The target was a Pseudomonas peptidase inhibitor I78 family protein, or possibly one domain of it: MREDDPARFGPFSLTRKISMTNEEVLQTLAHLVGTRYVPELKGTICALTGRTRVVGPNEMSTRDYDAERIQIKADADLMIQSFAFN

The starting binder was this nanobody: QWQLVESGGGLVQAGGSLRLSCTASGRTFSIALMGWYRQTAGNEREWVAYINTGGNANYADSVKGRFTISRDNAKNTVYLQMNSLKPEDTAVYYCAASSPSSGLLGTPSNVDSWGQGTPVTVSS

A model of the two together, with the target as the first chain:
Amino acid sequence: MREDDPARFGPFSLTRKISMTNEEVLQTLAHLVGTRYVPELKGTICALTGRTRVVGPNEMSTRDYDAERIQIKADADLMIQSFAFN
Amino acid sequence: QWQLVESGGGLVQAGGSLRLSCTASGRTFSIALMGWYRQTAGNEREWVAYINTGGNANYADSVKGRFTISRDNAKNTVYLQMNSLKPEDTAVYYCAASSPSSGLLGTPSNVDSWGQGTPVTVSS
């Protein structure tokens, strides 16, 4: 009855739901552009995106490159301007 | 980049109304921060309005209460409803788009894609 073919039973489908691409992250966070940053937002972004490395606009990050790390960019009034991945 | 095509410009008498449309293609519309700029001869492009992906709109002071920006994500289209038009509103109107990685509209340098422009003339 059942065969051990992963393609038939959805490890393929489950794998497609494990992590977001950076484009999907931008789609998820786009509504935050033009809203005010508060530090509590970092936890919300982690929960929404599954990302663990999120850096606020006035925070220092390590100098390594990390394509999955979300950098929040804001102006002097803490209005969110953009998101970068680095 | 988005490809942006404006329509709806033309000649209208002062006090009248006009609705501009801008249809986007070439890139996912649901990520796009959409807006309108306008330009008169000899001047820099002036920001008019933007709308973020969540539907939050913002307007230049000169148009507040008279203009309304809206978007229809199913049609990949943004609109500018212009009411109580004045001769000072005469300009070429440009649709603009940016991504969340390029930044919030209101600053022309953040714009990823521009339309070709649609002229609006408001006669007195």
């Amino acid at each position: 009855m059942r065969e051990d073919d992963p393609a038939r039973f959805g490890p393929f489908s489950l794998t497609r739901k494990i992590s977001m691409t950076n484009e999907e992250v931008l789609q998820t966070l786009a509504h935050l552009v033009g809203t005010r940053y508060v530090p509590e937002l970092k936890g919300t972004i982690c929960a929404l995106t599954g990302r663990t490395r999120v850096v606020g606009p006035n925070e220092m990050s390590t100098r390594d490159y990390d394509a999955e790390r979300i950098q929040i960019k804001a102006d002097a009034d803490l209005m969110i301007q953009s998101f970068a991945f680095n | 980049q988005w490809q942006l095509v404006e329509s709806g410009g033309g000649l209208v008498q002062a006090g009248g109304s006009l609705r501009l449309s801008c249809t986007a293609s070439g890139r996912t519309f649901s990520i796009a921060l959409m807006g309108w700029y306008r330009q008169t001869a000899g001047n820099e492009r002036e920001w008019v309005a933007y709308i973020n992906t969540g539907g939050n709109a913002n307007y230049a002071d000169s148009v507040k209460g008279r203009f309304t920006i809206s978007r229809d994500n199913a049609k990949n289209t943004v609109y500018l409803q212009m009411n109580s038009l004045k001769p000072e509103d005469t300009a070429v109107y440009y649709c603009a788009a940016s991504s969340p990685s390029s930044g919030l509209l209101g600053t022309p340098s953040n714009v990823d894609s521009w339309g070709q422009g649609t002229p609006v003339t408001v006669s007195s």

The site combined helical target residues (L26, Q27, A30, H31), a loop (V33 to T35) and a strand (M79 to F85). The binder's I31, L33, N52 and T53 met the helix and loop, while P100 and L104 in CDR3 formed backbone hydrogen bonds with the strand. Numbering is sequential along each chain and follows no antibody scheme. Every structure, gain, loss and tie here was computed rather than measured.

## Variant 1

The first substitutions were N to R at position 58 in CDR2 and S to R at position 101 in CDR3. N58 had no steady target contact, and S101 lay against target L26. The pair strengthened predicted binding and became the baseline. R101 reached both L26 and F85 on the target, while R58 only grazed target M79. Arginine's long aliphatic stem plausibly covered more hydrophobic surface than serine, though neither substitution was tested alone.

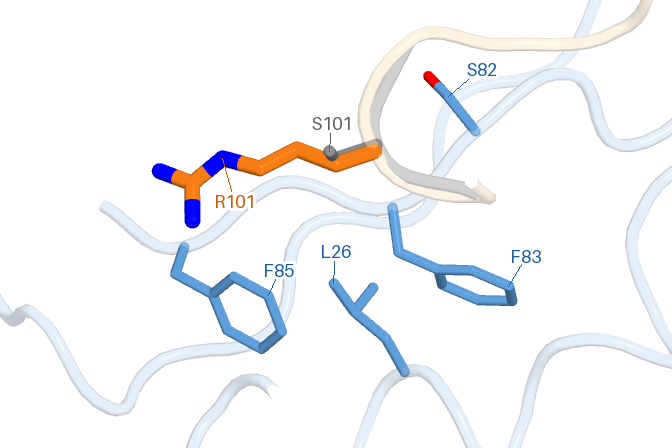
S to R at position 101, with the old side chain gray, the new one orange, and target L26, S82, F83 and F85 blue. The close-ups each come from a single predicted structure, whose polar contacts are dashed; the text counts only contacts that most of the models share.

## Variant 2

In CDR1, R to K at position 27 came with I to Q at position 31. R27 had brushed target E23, and I31 had rested on target L26 and Q27. From what the model said, this likely diminished binding greatly. No reliable complex emerged, perhaps because a polar amide replaced hydrophobic packing against the helix.

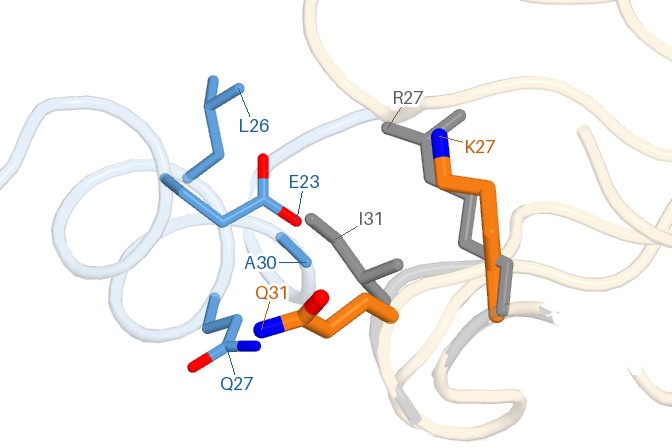
R to K at position 27 and I to Q at position 31, overlaid on the baseline pose near target E23, L26 and Q27.

## Variant 3

R to K at position 27 returned with I to Y at position 31, changing the same contacts with target E23, L26 and Q27. The computed binding call was about unchanged, and the baseline stayed. K27 made no steady contact, while Y31 kept isoleucine's partners and added packing and a hydrogen bond to target E23. Only position 31 differed from variant 2, suggesting that tyrosine's ring preserved packing that glutamine could not.

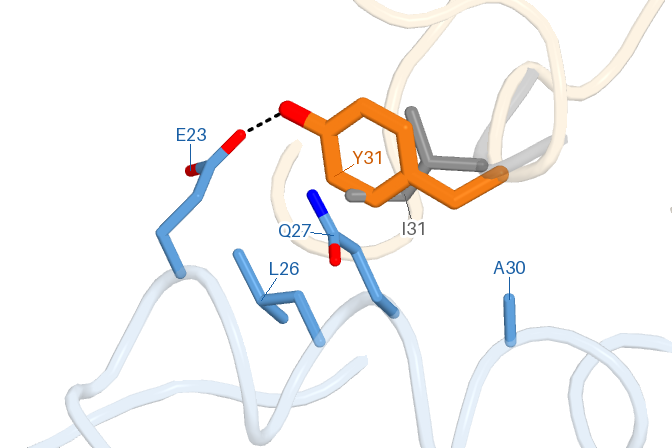
I to Y at position 31, beside target E23, L26, Q27 and A30.

## Variant 4

Next came T to L at position 53 and R to L at position 58. T53 had sat against target A30 and hydrogen-bonded to the backbone of A30 and H31, while R58 had skimmed target M79. The short version of the prediction: likely much worse binding. The binder could not be placed confidently. Leucine lacks threonine's hydroxyl and needs more room, either of which may have mattered.

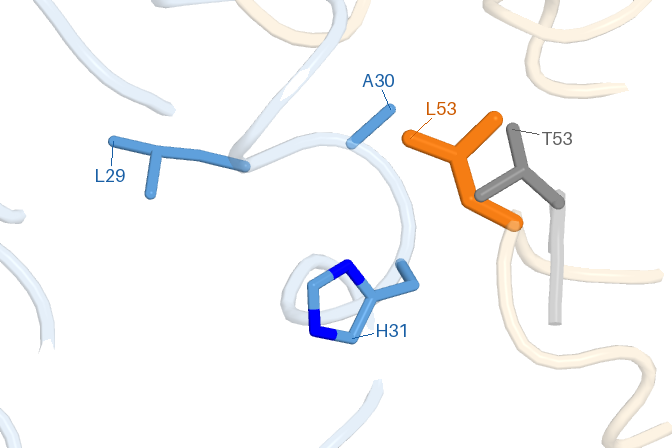
T to L at position 53, overlaid on the baseline pose near target L29, A30 and H31.

## Variant 5

R to K at position 27 and T to H at position 53 changed a light contact with target E23 and the bonds to target A30 and H31. These substitutions sharply weakened predicted binding. Neither new residue held a steady contact. Since K27 had been tolerated in variant 3, the likelier cause was a histidine ring fitting poorly where threonine had met the backbone.

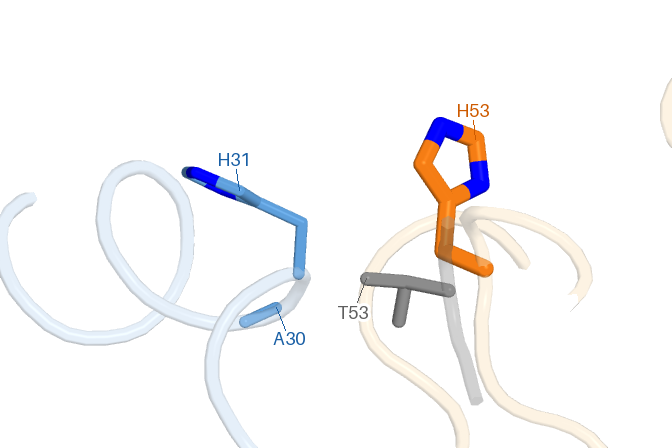
T to H at position 53, beside target A30 and H31.

## Variant 6

N to S at position 56 accompanied G to M at position 103. N56 had no stable partner, and G103 had lightly touched target Q81 and S82. According to the model, binding likely fell steeply. There was no trustworthy pose to inspect, but CDR3 may have needed glycine's small size or flexibility beside the strand.

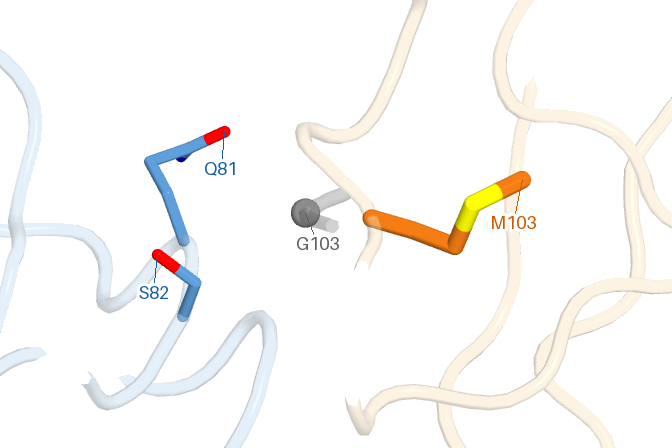
G to M at position 103, beside target Q81 and S82.

## Variant 7

This variant combined R to W at position 101 with L to V at position 104. R101 had covered target L26 and F85, while L104 had contacted target V33, G34 and Q81 and paired with the Q81 backbone. Predicted binding was greatly weakened relative to the baseline, with no dependable pose. Tryptophan might have crowded the site, or valine might have fallen short of the target loop.

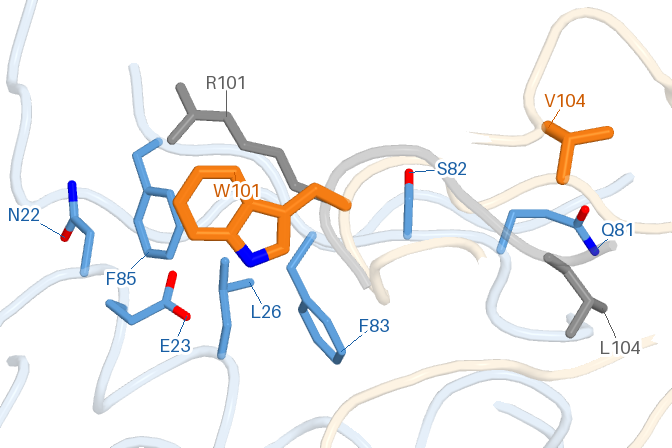
R to W at position 101 and L to V at position 104, overlaid on the baseline pose near target L26, Q81 and F85.

## Variant 8

P to E at position 100 was paired with R to N at position 101. P100 had touched target A30 and bonded to the target F83 backbone, beside R101 on target L26 and F85. In short, much worse binding was expected. The complex was unresolved, plausibly because the loop lost both proline's rigidity and nonpolar contact.

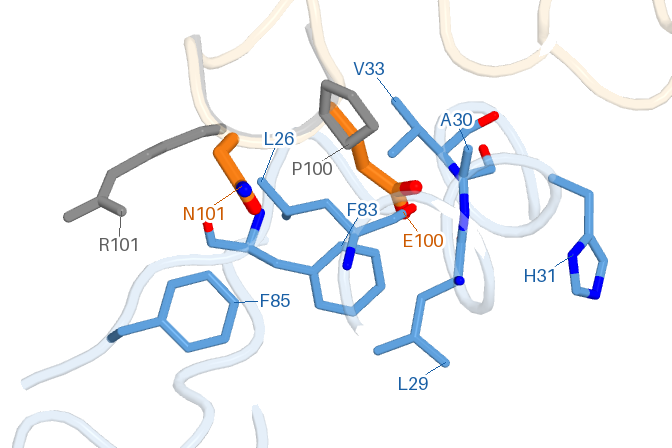
P to E at position 100 and R to N at position 101, overlaid on the baseline pose near target L26, A30, F83 and F85.

## Variant 9

L to I at position 33 altered the binder residue resting on target V33, and R to W at position 101 altered the one spanning target L26 and F85. Together they severely weakened modelled binding, leaving no credible pose. A second loss with tryptophan cast suspicion on its bulk without isolating it.

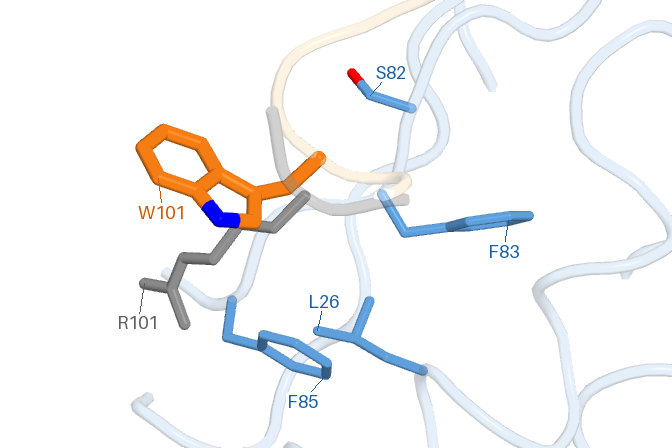
R to W at position 101, beside target L26, S82, F83 and F85.

## Variant 10

T to N at position 28 came with I to K at position 31. The binder's T28 had grazed target Q27, and I31 had leaned on target L26 and Q27. Going by the model, this likely diminished binding a great deal. No placement was convincing. As with glutamine, lysine's flexible, polar-tipped chain may have suited this patch poorly.

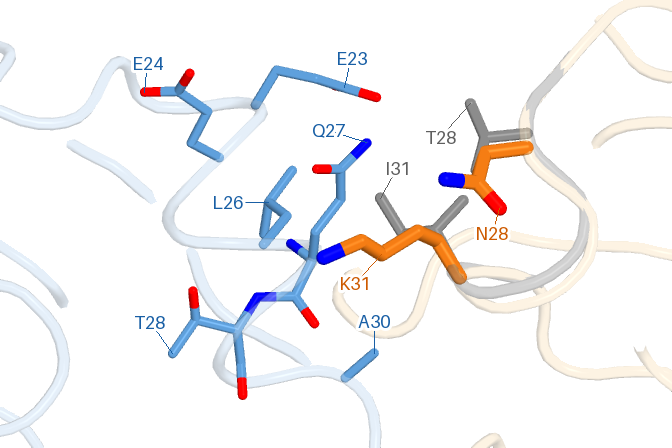
T to N at position 28 and I to K at position 31, overlaid on the baseline pose near target E23, L26 and Q27.

## Variant 11

T to F at position 53 and R to Y at position 101 put aromatics where threonine had bonded to target A30 and H31 and arginine had met target L26 and F85. The computed call was far weaker binding than the baseline. The pose was uncertain, but lost hydrogen bonding and crowding were both plausible causes.

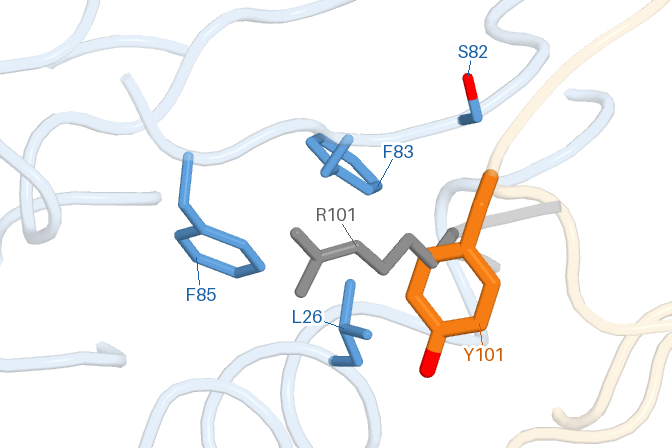
R to Y at position 101, beside target L26, S82, F83 and F85.

## Variant 12

N to Q at position 56 joined L to S at position 104. N56 had lacked steady contacts, whereas L104 had engaged target V33, G34 and Q81. The prediction in brief: likely worse binding. Q56 brushed target H31 and T35, and S104 scarcely reached target Q81. The binder's L105 took over packing against V33 and Q81, along with the backbone bond, which may have cushioned the loss.

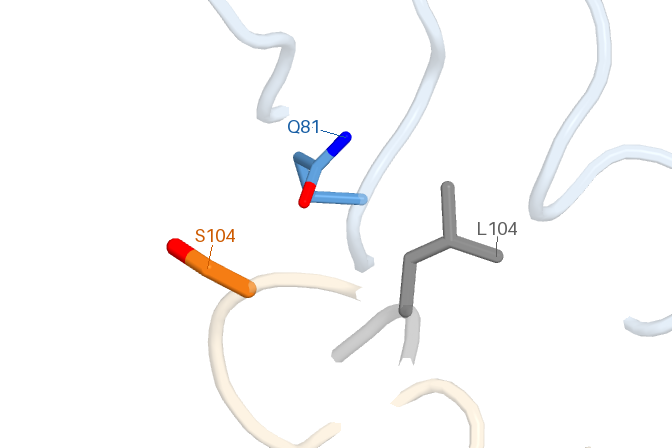
L to S at position 104 near target Q81, with the old binder overlaid on the new pose.

## Variant 13

P to Q at position 100 and R to M at position 101 replaced the proline contacting target A30 and F83 and the arginine contacting target L26 and F85. They greatly weakened predicted binding, and no reliable arrangement appeared. Methionine retained a long nonpolar chain, so losing proline seemed the stronger suspect.

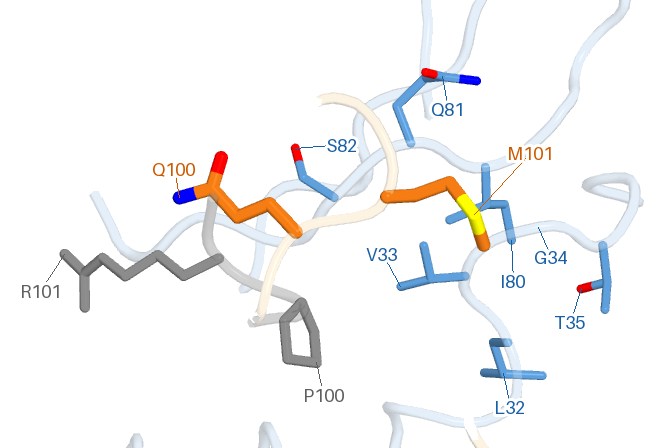
P to Q at position 100 and R to M at position 101, overlaid on the baseline pose with target V33, G34, Q81 and S82.

## Variant 14

I to V at position 31 was combined with G to I at position 54. I31 had contacted target L26 and Q27, and G54 had just reached target H31. From what the model said, the pair likely enhanced binding, and it became the baseline. V31 sat on target Q27 and A30, and I54 lay against H31. The binder's N52 and T53 lost their bonds to the H31 backbone, and T53 lost its A30 packing, so the new nonpolar contacts apparently outweighed those losses.

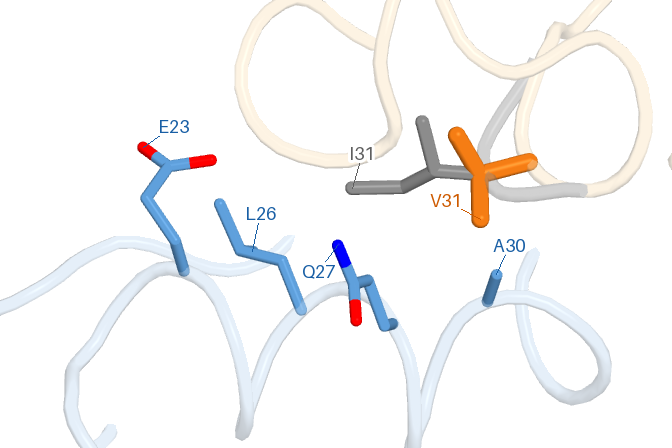
I to V at position 31, beside target E23, L26, Q27 and A30.

## Variant 15

T to I at position 53 came with R to L at position 101. T53 had still bonded to the target A30 backbone, and R101 had still covered target L26 and F85. Binding was predicted to be much weaker relative to the new baseline, without a convincing pose. Isoleucine kept threonine's branching, hinting that the hydroxyl mattered, although leucine's shorter reach could also have contributed.

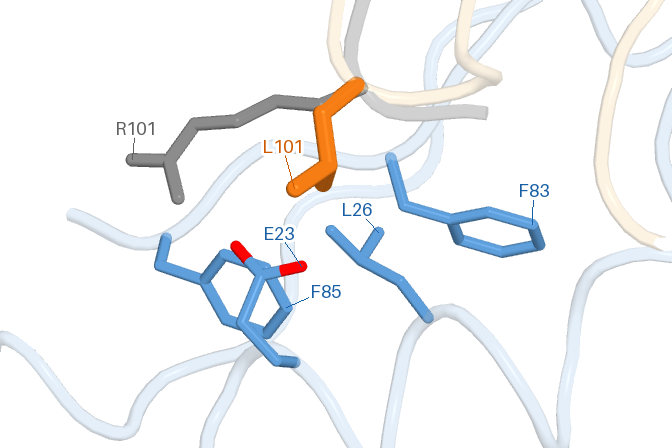
R to L at position 101, overlaid on the baseline pose near target L26, F83 and F85.

## Variant 16

I to G at position 54 removed the side chain resting on target H31, and R to V at position 101 shortened the one on target L26 and F85. The short version: binding was expected to be worse. G54 only grazed H31, and V101 kept L26 but missed F85. The binder's N52 and T53 regained their H31 bonds, T53 traded its A30 bond for packing, and V31 lost contact with A30. Reduced coverage of H31 and F85 probably explained the decline.

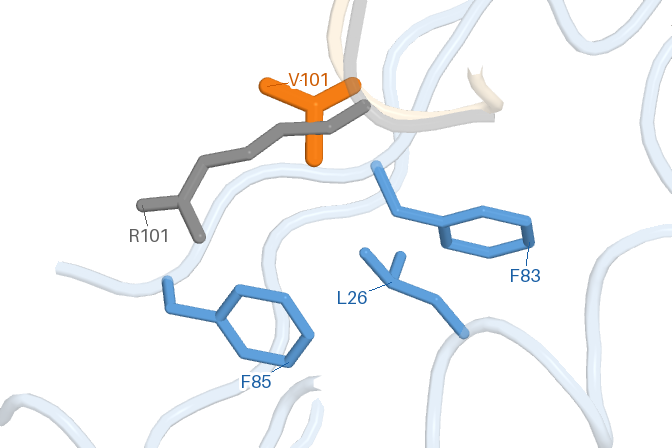
R to V at position 101, beside target L26, F83 and F85.

## The overall result

Variant 14 was the best design, carrying V31, I54, R58 and R101: QWQLVESGGGLVQAGGSLRLSCTASGRTFSVALMGWYRQTAGNEREWVAYINTIGNARYADSVKGRFTISRDNAKNTVYLQMNSLKPEDTAVYYCAASSPRSGLLGTPSNVDSWGQGTPVTVSS

Its predicted binding was far better than that of the starting nanobody, and its interface was modelled confidently.

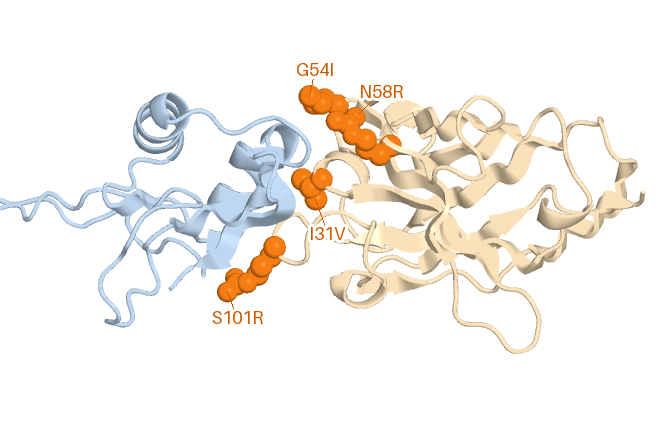
The final complex, with the target pale blue, the binder pale orange and the side chains changed from the start as orange spheres.

Against the target helix, the predictions favored a hydrophobic or aromatic side chain at binder position 31, a small hydrogen-bonding threonine at 53 and nonpolar packing from 54 onto target H31. Binder L33 and N52 held target V33 through packing and a hydrogen bond, respectively. In CDR3, they favored P100 and L104 pairing with the strand backbone, glycine at 103, and a long arginine at 101 spanning target L26 and F85.

They disfavored variants with glutamine or lysine at 31, larger residues at 53 or 103, shorter ones at 104, or any tested replacement of P100 or R101. Because the substitutions came in pairs, most of these single-position preferences remained inferences.